Q: The target is an XRE family transcriptional regulator from Rhizobiaceae: MSMTTPILHEVTKVSATQDVDVYIVNVDLTDMNGERYVCDYCSRPDDSFGLNPIIRAWLTDNPDFPIDPYVPPAEPTAEELRAMMPPISPRQLRLALVRNGHSLASVDAAISALPDGQEKEESQIAWEYGTSFERLSPTLQAVAGALQMAPESVDVMWSQALAI

The starting antibody Fv, numbered sequentially along each chain (H: heavy, L: light, target residues unprefixed), is: VH: EVQLVESGGGLVQPGGSLRLSCAASGFTLSDYLMHWVRQAPGKGLEWVASILPDSGFTYYADSVKGRFTISADTSKNTAYLQMNSLRAEDTAVYYCARTYVLIMYYWGQGTLVTVSS VL: DIQMTQSPSSLSASVGDRVTITCRASQRIYSGFFLAWYQQKPGKAPKLLIYSANRLASGVPSRFSGSRSGTDFTLTISSLQPEDFATYYCQQTWLPSSLTFGQGTKVEIK

Backbone model:
Amino acid sequence: MSMTTPILHEVTKVSATQDVDVYIVNVDLTDMNGERYVCDYCSRPDDSFGLNPIIRAWLTDNPDFPIDPYVPPAEPTAEELRAMMPPISPRQLRLALVRNGHSLASVDAAISALPDGQEKEESQIAWEYGTSFERLSPTLQAVAGALQMAPESVDVMWSQALAI
Amino acid sequence: EVQLVESGGGLVQPGGSLRLSCAASGFTLSDYLMHWVRQAPGKGLEWVASILPDSGFTYYADSVKGRFTISADTSKNTAYLQMNSLRAEDTAVYYCARTYVLIMYYWGQGTLVTVSS
Amino acid sequence: DIQMTQSPSSLSASVGDRVTITCRASQRIYSGFFLAWYQQKPGKAPKLLIYSANRLASGVPSRFSGSRSGTDFTLTISSLQPEDFATYYCQQTWLPSSLTFGQGTKVEIK
């Protein structure tokens, strides 16, 4: 059985890339196996294989089609990455702090030194009664700041805690 | 801009010693987990050692424990790898790397260590 | 220690091909957060490609993707380009006393 000639049914979007004359093209097509689908295709000017030739022909035939400008993805912030870290239990947190040289008394002192008010009381409650701790919890960040732990040191401690 | 520059590689006989340096710029070394990663010719990446200068904690691969020592001099913003009792299998390009939230995001150019008679 | 086993160790492919590289952890990694992929070209340092198992590093084209199924992690290149001929490494970063890379997968023309 001979393979079918691919059919390009629609182009809905063309986006520039960091490389000149290389585009991400959103296409509705029927491929050489006769399967129809929608996909994003990275089209290069000198690739003569696969689906690229029909896409390049379309680009040549449609020079006025709008091209979305290239927008590089932003580098993730440290906060975004830390938000993705798994939570730990109260036992894990306490053991990890002690194993990193911080007495529980020093942690209690750090919380007690917070400015009086709702945030301090919520930190005391979270420390005493919390059932899990997030990497970015306000209590943890206040304690780490008071203990003069660099944020990357807390990241290592978190990784260690997850193994307990 | 974060930059890491390795130096101190060279030719050394088996049983000899060598100290590698990783000069850091664009960040405060003591705030970050630092690594040495090596790559033998034609082979893959092998983690060697790590230091967290803030806490002084160090970690070593089993293949180098007792022979290699990682250290940091925060006043020079430089990490070091002291390599003793060198063996032919320690021949590699040695990279230093800095984490970004536990990920080895920043790498130096590498320095070649050749252990040969 | 967690061993990371990549397969295949090498492959030959043509521009435009779909390429899949698998990395298997010898034991369960707590979270995909601790899995990264690196690209390395000859004579160059490795470059971060994917972090947290499935998120693209800045400047990495969308033809790259990552996924997880249990202890198996997959790097996929949907339409291989000339600049993608390189060696690819997975790494687990969960256990700081045992940061391990896979042995690498070399992707070659042909």

A: Every structure and outcome here is a computed prediction, not a laboratory measurement.

Q: Is the L:S97E variant predicted to lose affinity?

A: No, it gains predicted affinity. This CDR-L3 serine has no steady contact, while glutamate hydrogen-bonds to Q160, probably because it is long enough to reach the amide. The variant becomes the parent for the next trial.

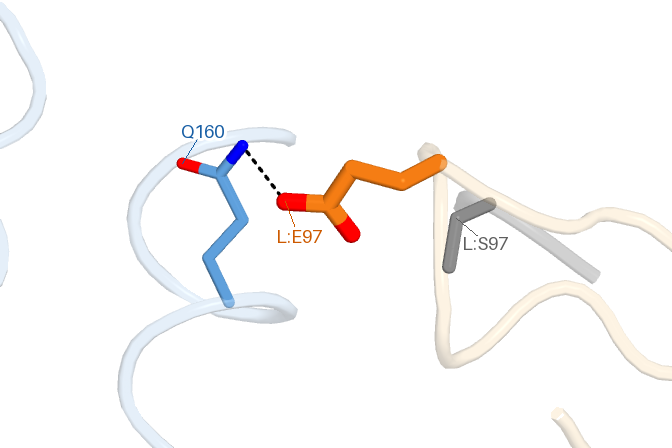
L:S97E beside Q160, with the old side chain gray, the new one orange and target residues blue. These views use one predicted model apiece and draw its polar contacts as dashes; a bond that most other predictions lack is treated as absent in the text.

Q: Does H:Y32L+L:Y51W+L:S58N strengthen the modelled hold on the target?

A: No, predicted binding gets weaker. In CDR-H1, H:L32 only grazes E152, where tyrosine packs against it, and H:D54 loses its hydrogen bonds to A150 and S153. L:W51 adds contact with M84, and L:N58 with P72. The polar losses may outweigh that extra packing, but no edit can be singled out.

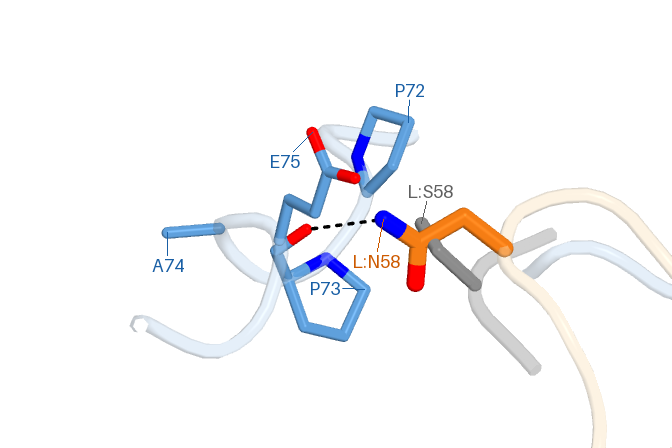
L:S58N with target residues P72 to E75.

Q: Can H:Y100V+H:V101G+L:S31G out-bind the parent in the predictions?

A: No, it falls far short. H:V100 gives up tyrosine's hydrogen bonds to the P76 and A78 backbone. Its CDR-H3 neighbor H:V101 packs against A78, L81 and R82 and bonds to E152 through its backbone; glycine keeps only glancing contacts. L:G31 lets go of P86. The glycines may both remove packing and loosen their loops.

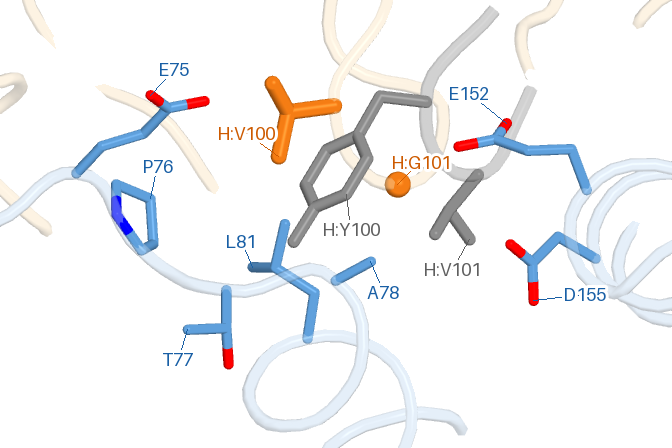
H:Y100V+H:V101G near P76, A78, L81 and E152.

Q: Before I order L:S58Y, is it expected to hurt binding?

A: No, it's essentially neutral in the prediction, so the parent stays. This CDR-L2 position trades a hydrogen bond to the P73 backbone for ring contact with E75, perhaps an even exchange.

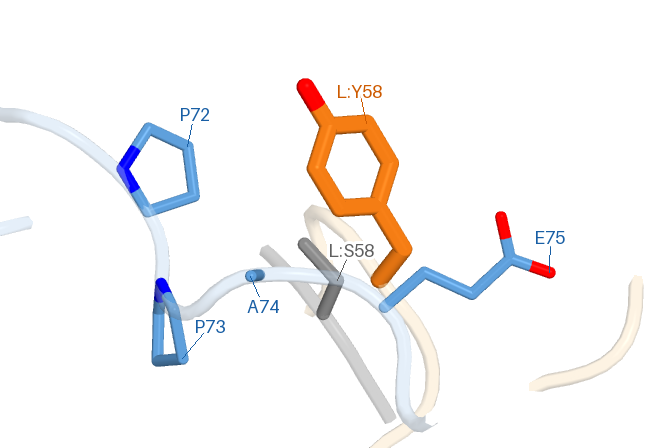
L:S58Y with target residues P72 to E75.

Q: What does H:Y100V alone do to predicted affinity?

A: Nothing meaningful; it holds steady, and the parent is unchanged. Valine loses both hydrogen bonds and merely brushes L81 and E152, so the tyrosine looks dispensable despite its many contacts. That points to the glycines, alone or in combination, for the earlier large drop.

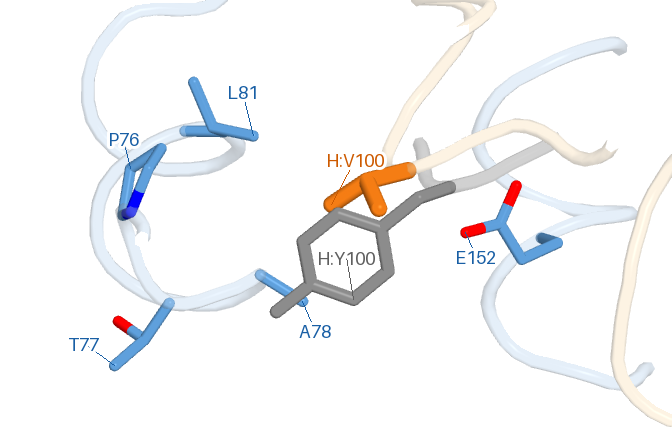
H:Y100V near P76, T77, A78, L81 and E152.

Q: Is the modelled interaction likely to be reinforced by L:S31G+L:F34I+L:P96S?

A: No, likely undermined. In CDR-L1, glycine again releases P86, and isoleucine loses the phenylalanine's packing against P86, S159 and L162. In CDR-L3, serine gives up proline's fit against V156 and Q160. All three shrink the side chain, plausibly leaving this surface poorly covered.

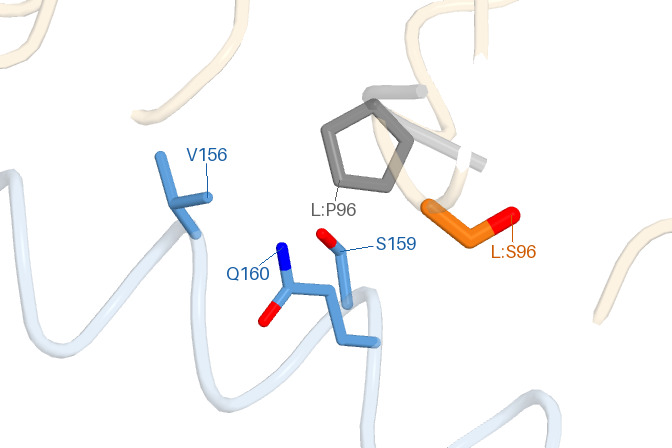
L:P96S near V156, S159 and Q160.

Q: Does the H:T99D+L:W94L+L:E97D variant lose predicted affinity?

A: No, predicted affinity is preserved, though the edits are not kept. H:D99 drops threonine's hydrogen bond to E152, and the shorter L:D97 misses Q160. L:L94 keeps a backbone bond to S159 but loses tryptophan's packing there and against L162 and A163. Elsewhere, H:L52 gains contact with E152 and H:Y106 bonds to E75. The contacts don't readily explain the tie, which suggests that even the Q160 bond is not essential.

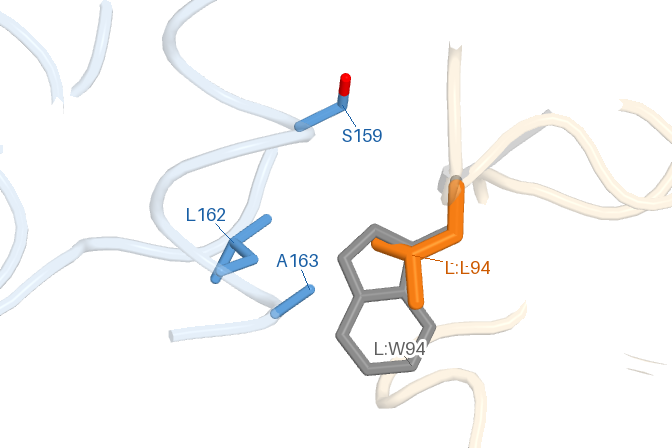
L:W94L near S159, L162 and A163.

Q: Does H:Y32N+H:L33K+L:E97R strengthen predicted binding?

A: No, it gets far weaker, and the model cannot place the binder reliably. In the parent, these positions touch E152, V156 and Q160, respectively. Putting a charged lysine against hydrophobic V156 could be costly, as could losing the ring or reversing the glutamate's charge, but these remain guesses.

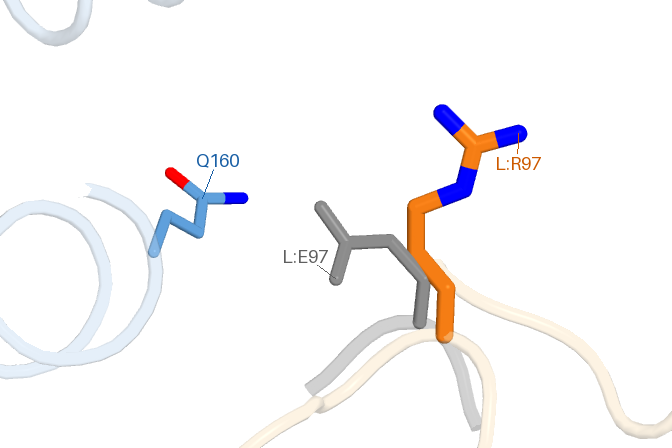
L:E97R near Q160, with the variant laid onto the parent's pose.

Q: Can H:L52V+H:F57W+H:Y100K beat the parent's predicted binding?

A: No, it ties, and the parent stays. In CDR-H2, the smaller H:V52 loses V156, while the larger H:W57 keeps N100 and extends over S153 and V156, possibly compensating. H:K100 retains the P76 backbone bond, loses A78 and forms a salt bridge with E75. Again, this position seems tolerant.

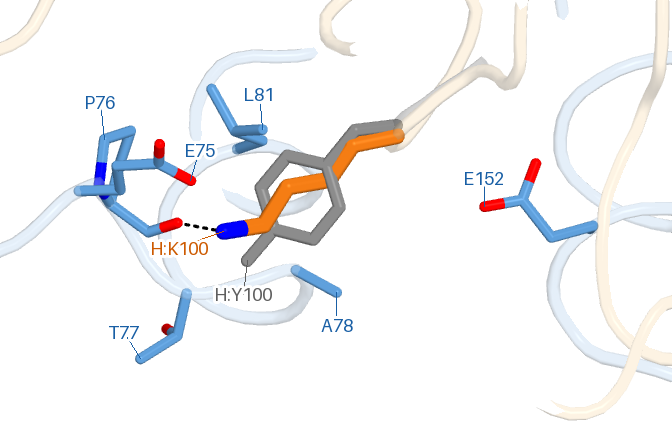
H:Y100K near E75, P76, A78 and L81.

Q: Before H:S30Y+H:Y100V+H:Y105R goes on the order sheet, does it hurt predicted binding?

A: No, it actually helps in the prediction, and this becomes the parent. H:R105 in CDR-H3 replaces tyrosine's hydrogen bond and packing at E75 with a salt bridge. H:S30 only grazes A150, its replacement has no steady contact, and H:Y100V is neutral alone. The charge pair is the likeliest contributor, though it is not isolated, and lysine's bridge from H:100 comes with no net gain.

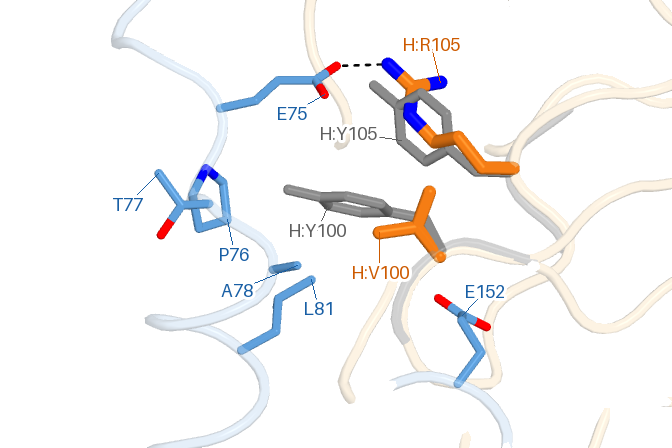
H:Y100V+H:Y105R near E75, P76, L81 and E152.

Q: What does H:D54S+H:L102V+L:L95Q do to computed affinity?

A: It lowers it sharply. In CDR-H2, H:S54 keeps the hydrogen bond to S153 but loses A150. In CDR-H3, H:V102 loses leucine's packing against D155 and V156. L:95 makes only glancing contact either way. Bonds from H:T99 and H:V101 to E152, and from L:W94 to S159, also vanish, suggesting that the fit along this helix is broadly disturbed.

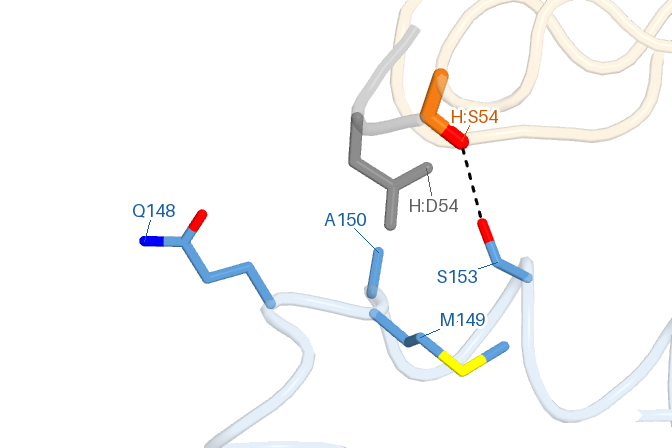
H:D54S near Q148, M149, A150 and S153.

Q: Is H:D54Q likely to reinforce the modelled interaction?

A: No, it likely undermines it. Glutamine keeps aspartate's contacts with A150 and S153 and adds a bond to the Q148 backbone. However, L:P96 loses its packing against V156 and Q160, and L:W94 its packing against S159. The longer, neutral side chain may shift the binder, so an extra local bond comes at a cost elsewhere.

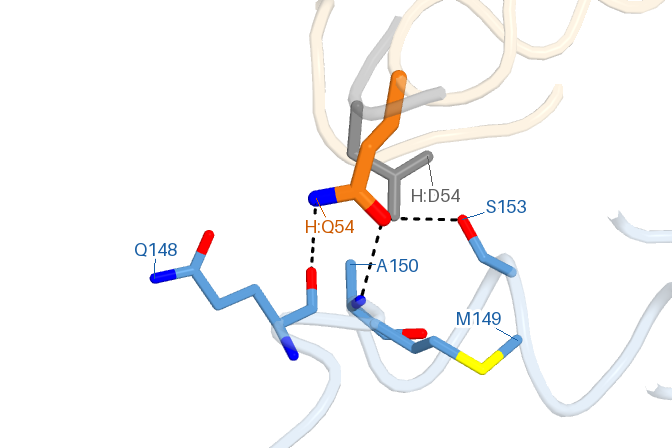
H:D54Q near Q148, M149, A150 and S153.

Q: Is the L:Y51F+L:T93Q+L:W94L variant expected to lose affinity?

A: No, predicted affinity is preserved, and the parent stays. Framework residue L:F51 covers P76 and L81 as tyrosine does, so the hydroxyl seems unnecessary. L:93 skims S159 before and after. L:L94 again loses L162 and A163 but keeps a backbone bond to S159, which may matter more than the ring.

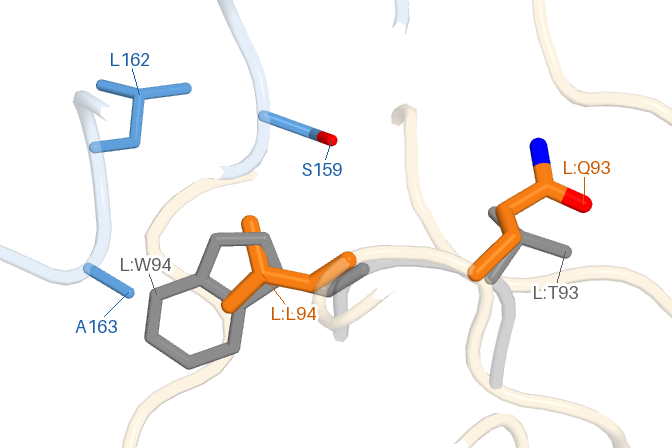
L:W94L+L:T93Q near S159, L162 and A163.

Q: Does H:D31Y+L:Y30I+L:Y51L strengthen the predicted hold?

A: Yes, it strengthens predicted binding, and all three edits are kept. L:L51 retains P76 and L81 and adds E75. L:I30 keeps L162 but leaves P86, which L:S31 now touches, and L:F34 gains M85. H:31 only brushes A150 and E152 either way. Smaller hydrophobic side chains may let the light chain settle better, though removing aspartate near acidic E152 could also help.

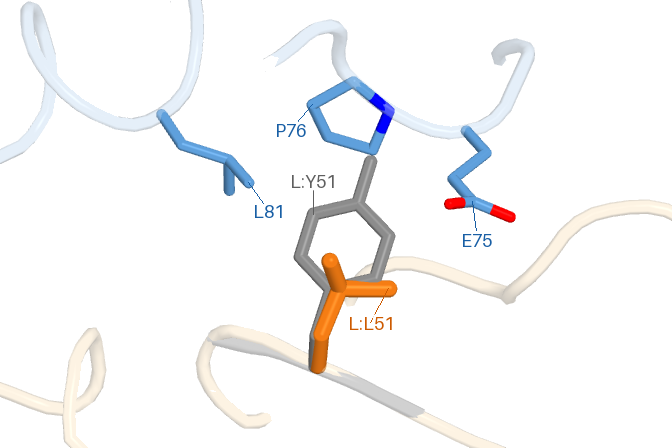
L:Y51L near E75, P76 and L81, with the parent laid onto the variant's pose.

Q: Which design is best overall?

A: That last variant, with a confidently modelled interface and far better predicted binding than the start. It carries H:S30Y+H:D31Y+H:Y100V+H:Y105R+L:Y30I+L:Y51L+L:S97E, and its sequence is: VH: EVQLVESGGGLVQPGGSLRLSCAASGFTLYYYLMHWVRQAPGKGLEWVASILPDSGFTYYADSVKGRFTISADTSKNTAYLQMNSLRAEDTAVYYCARTVVLIMRYWGQGTLVTVSS VL: DIQMTQSPSSLSASVGDRVTITCRASQRIISGFFLAWYQQKPGKAPKLLILSANRLASGVPSRFSGSRSGTDFTLTISSLQPEDFATYYCQQTWLPESLTFGQGTKVEIK

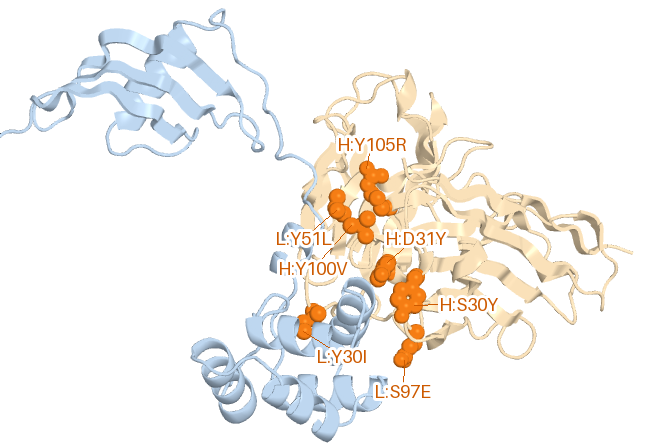
The final complex, with the target pale blue, the binder pale orange and side chains that differ from the start as orange spheres.

Q: What does this target want from a binder?

A: The predictions favor hydrophobic cover on two helical patches. Around A78 to M85, that comes from H:V101, L:F33 and L:L51. Around V156 to L162, it comes from H:L33, H:L102, L:I30, L:F34 and L:P96. They also favor well-placed polar partners: aspartate at H:54 for A150 and S153, glutamate at L:97 for Q160, and probably arginine at H:105 for E75. H:100, L:58 and L:94 appear more forgiving.

They disfavor glutamine at H:54 and, on the evidence of combined edits only, shrinking H:Y32, H:D54, H:V101, H:L102, L:S31, L:F34 or L:P96, or putting positive charges at H:33 and L:97.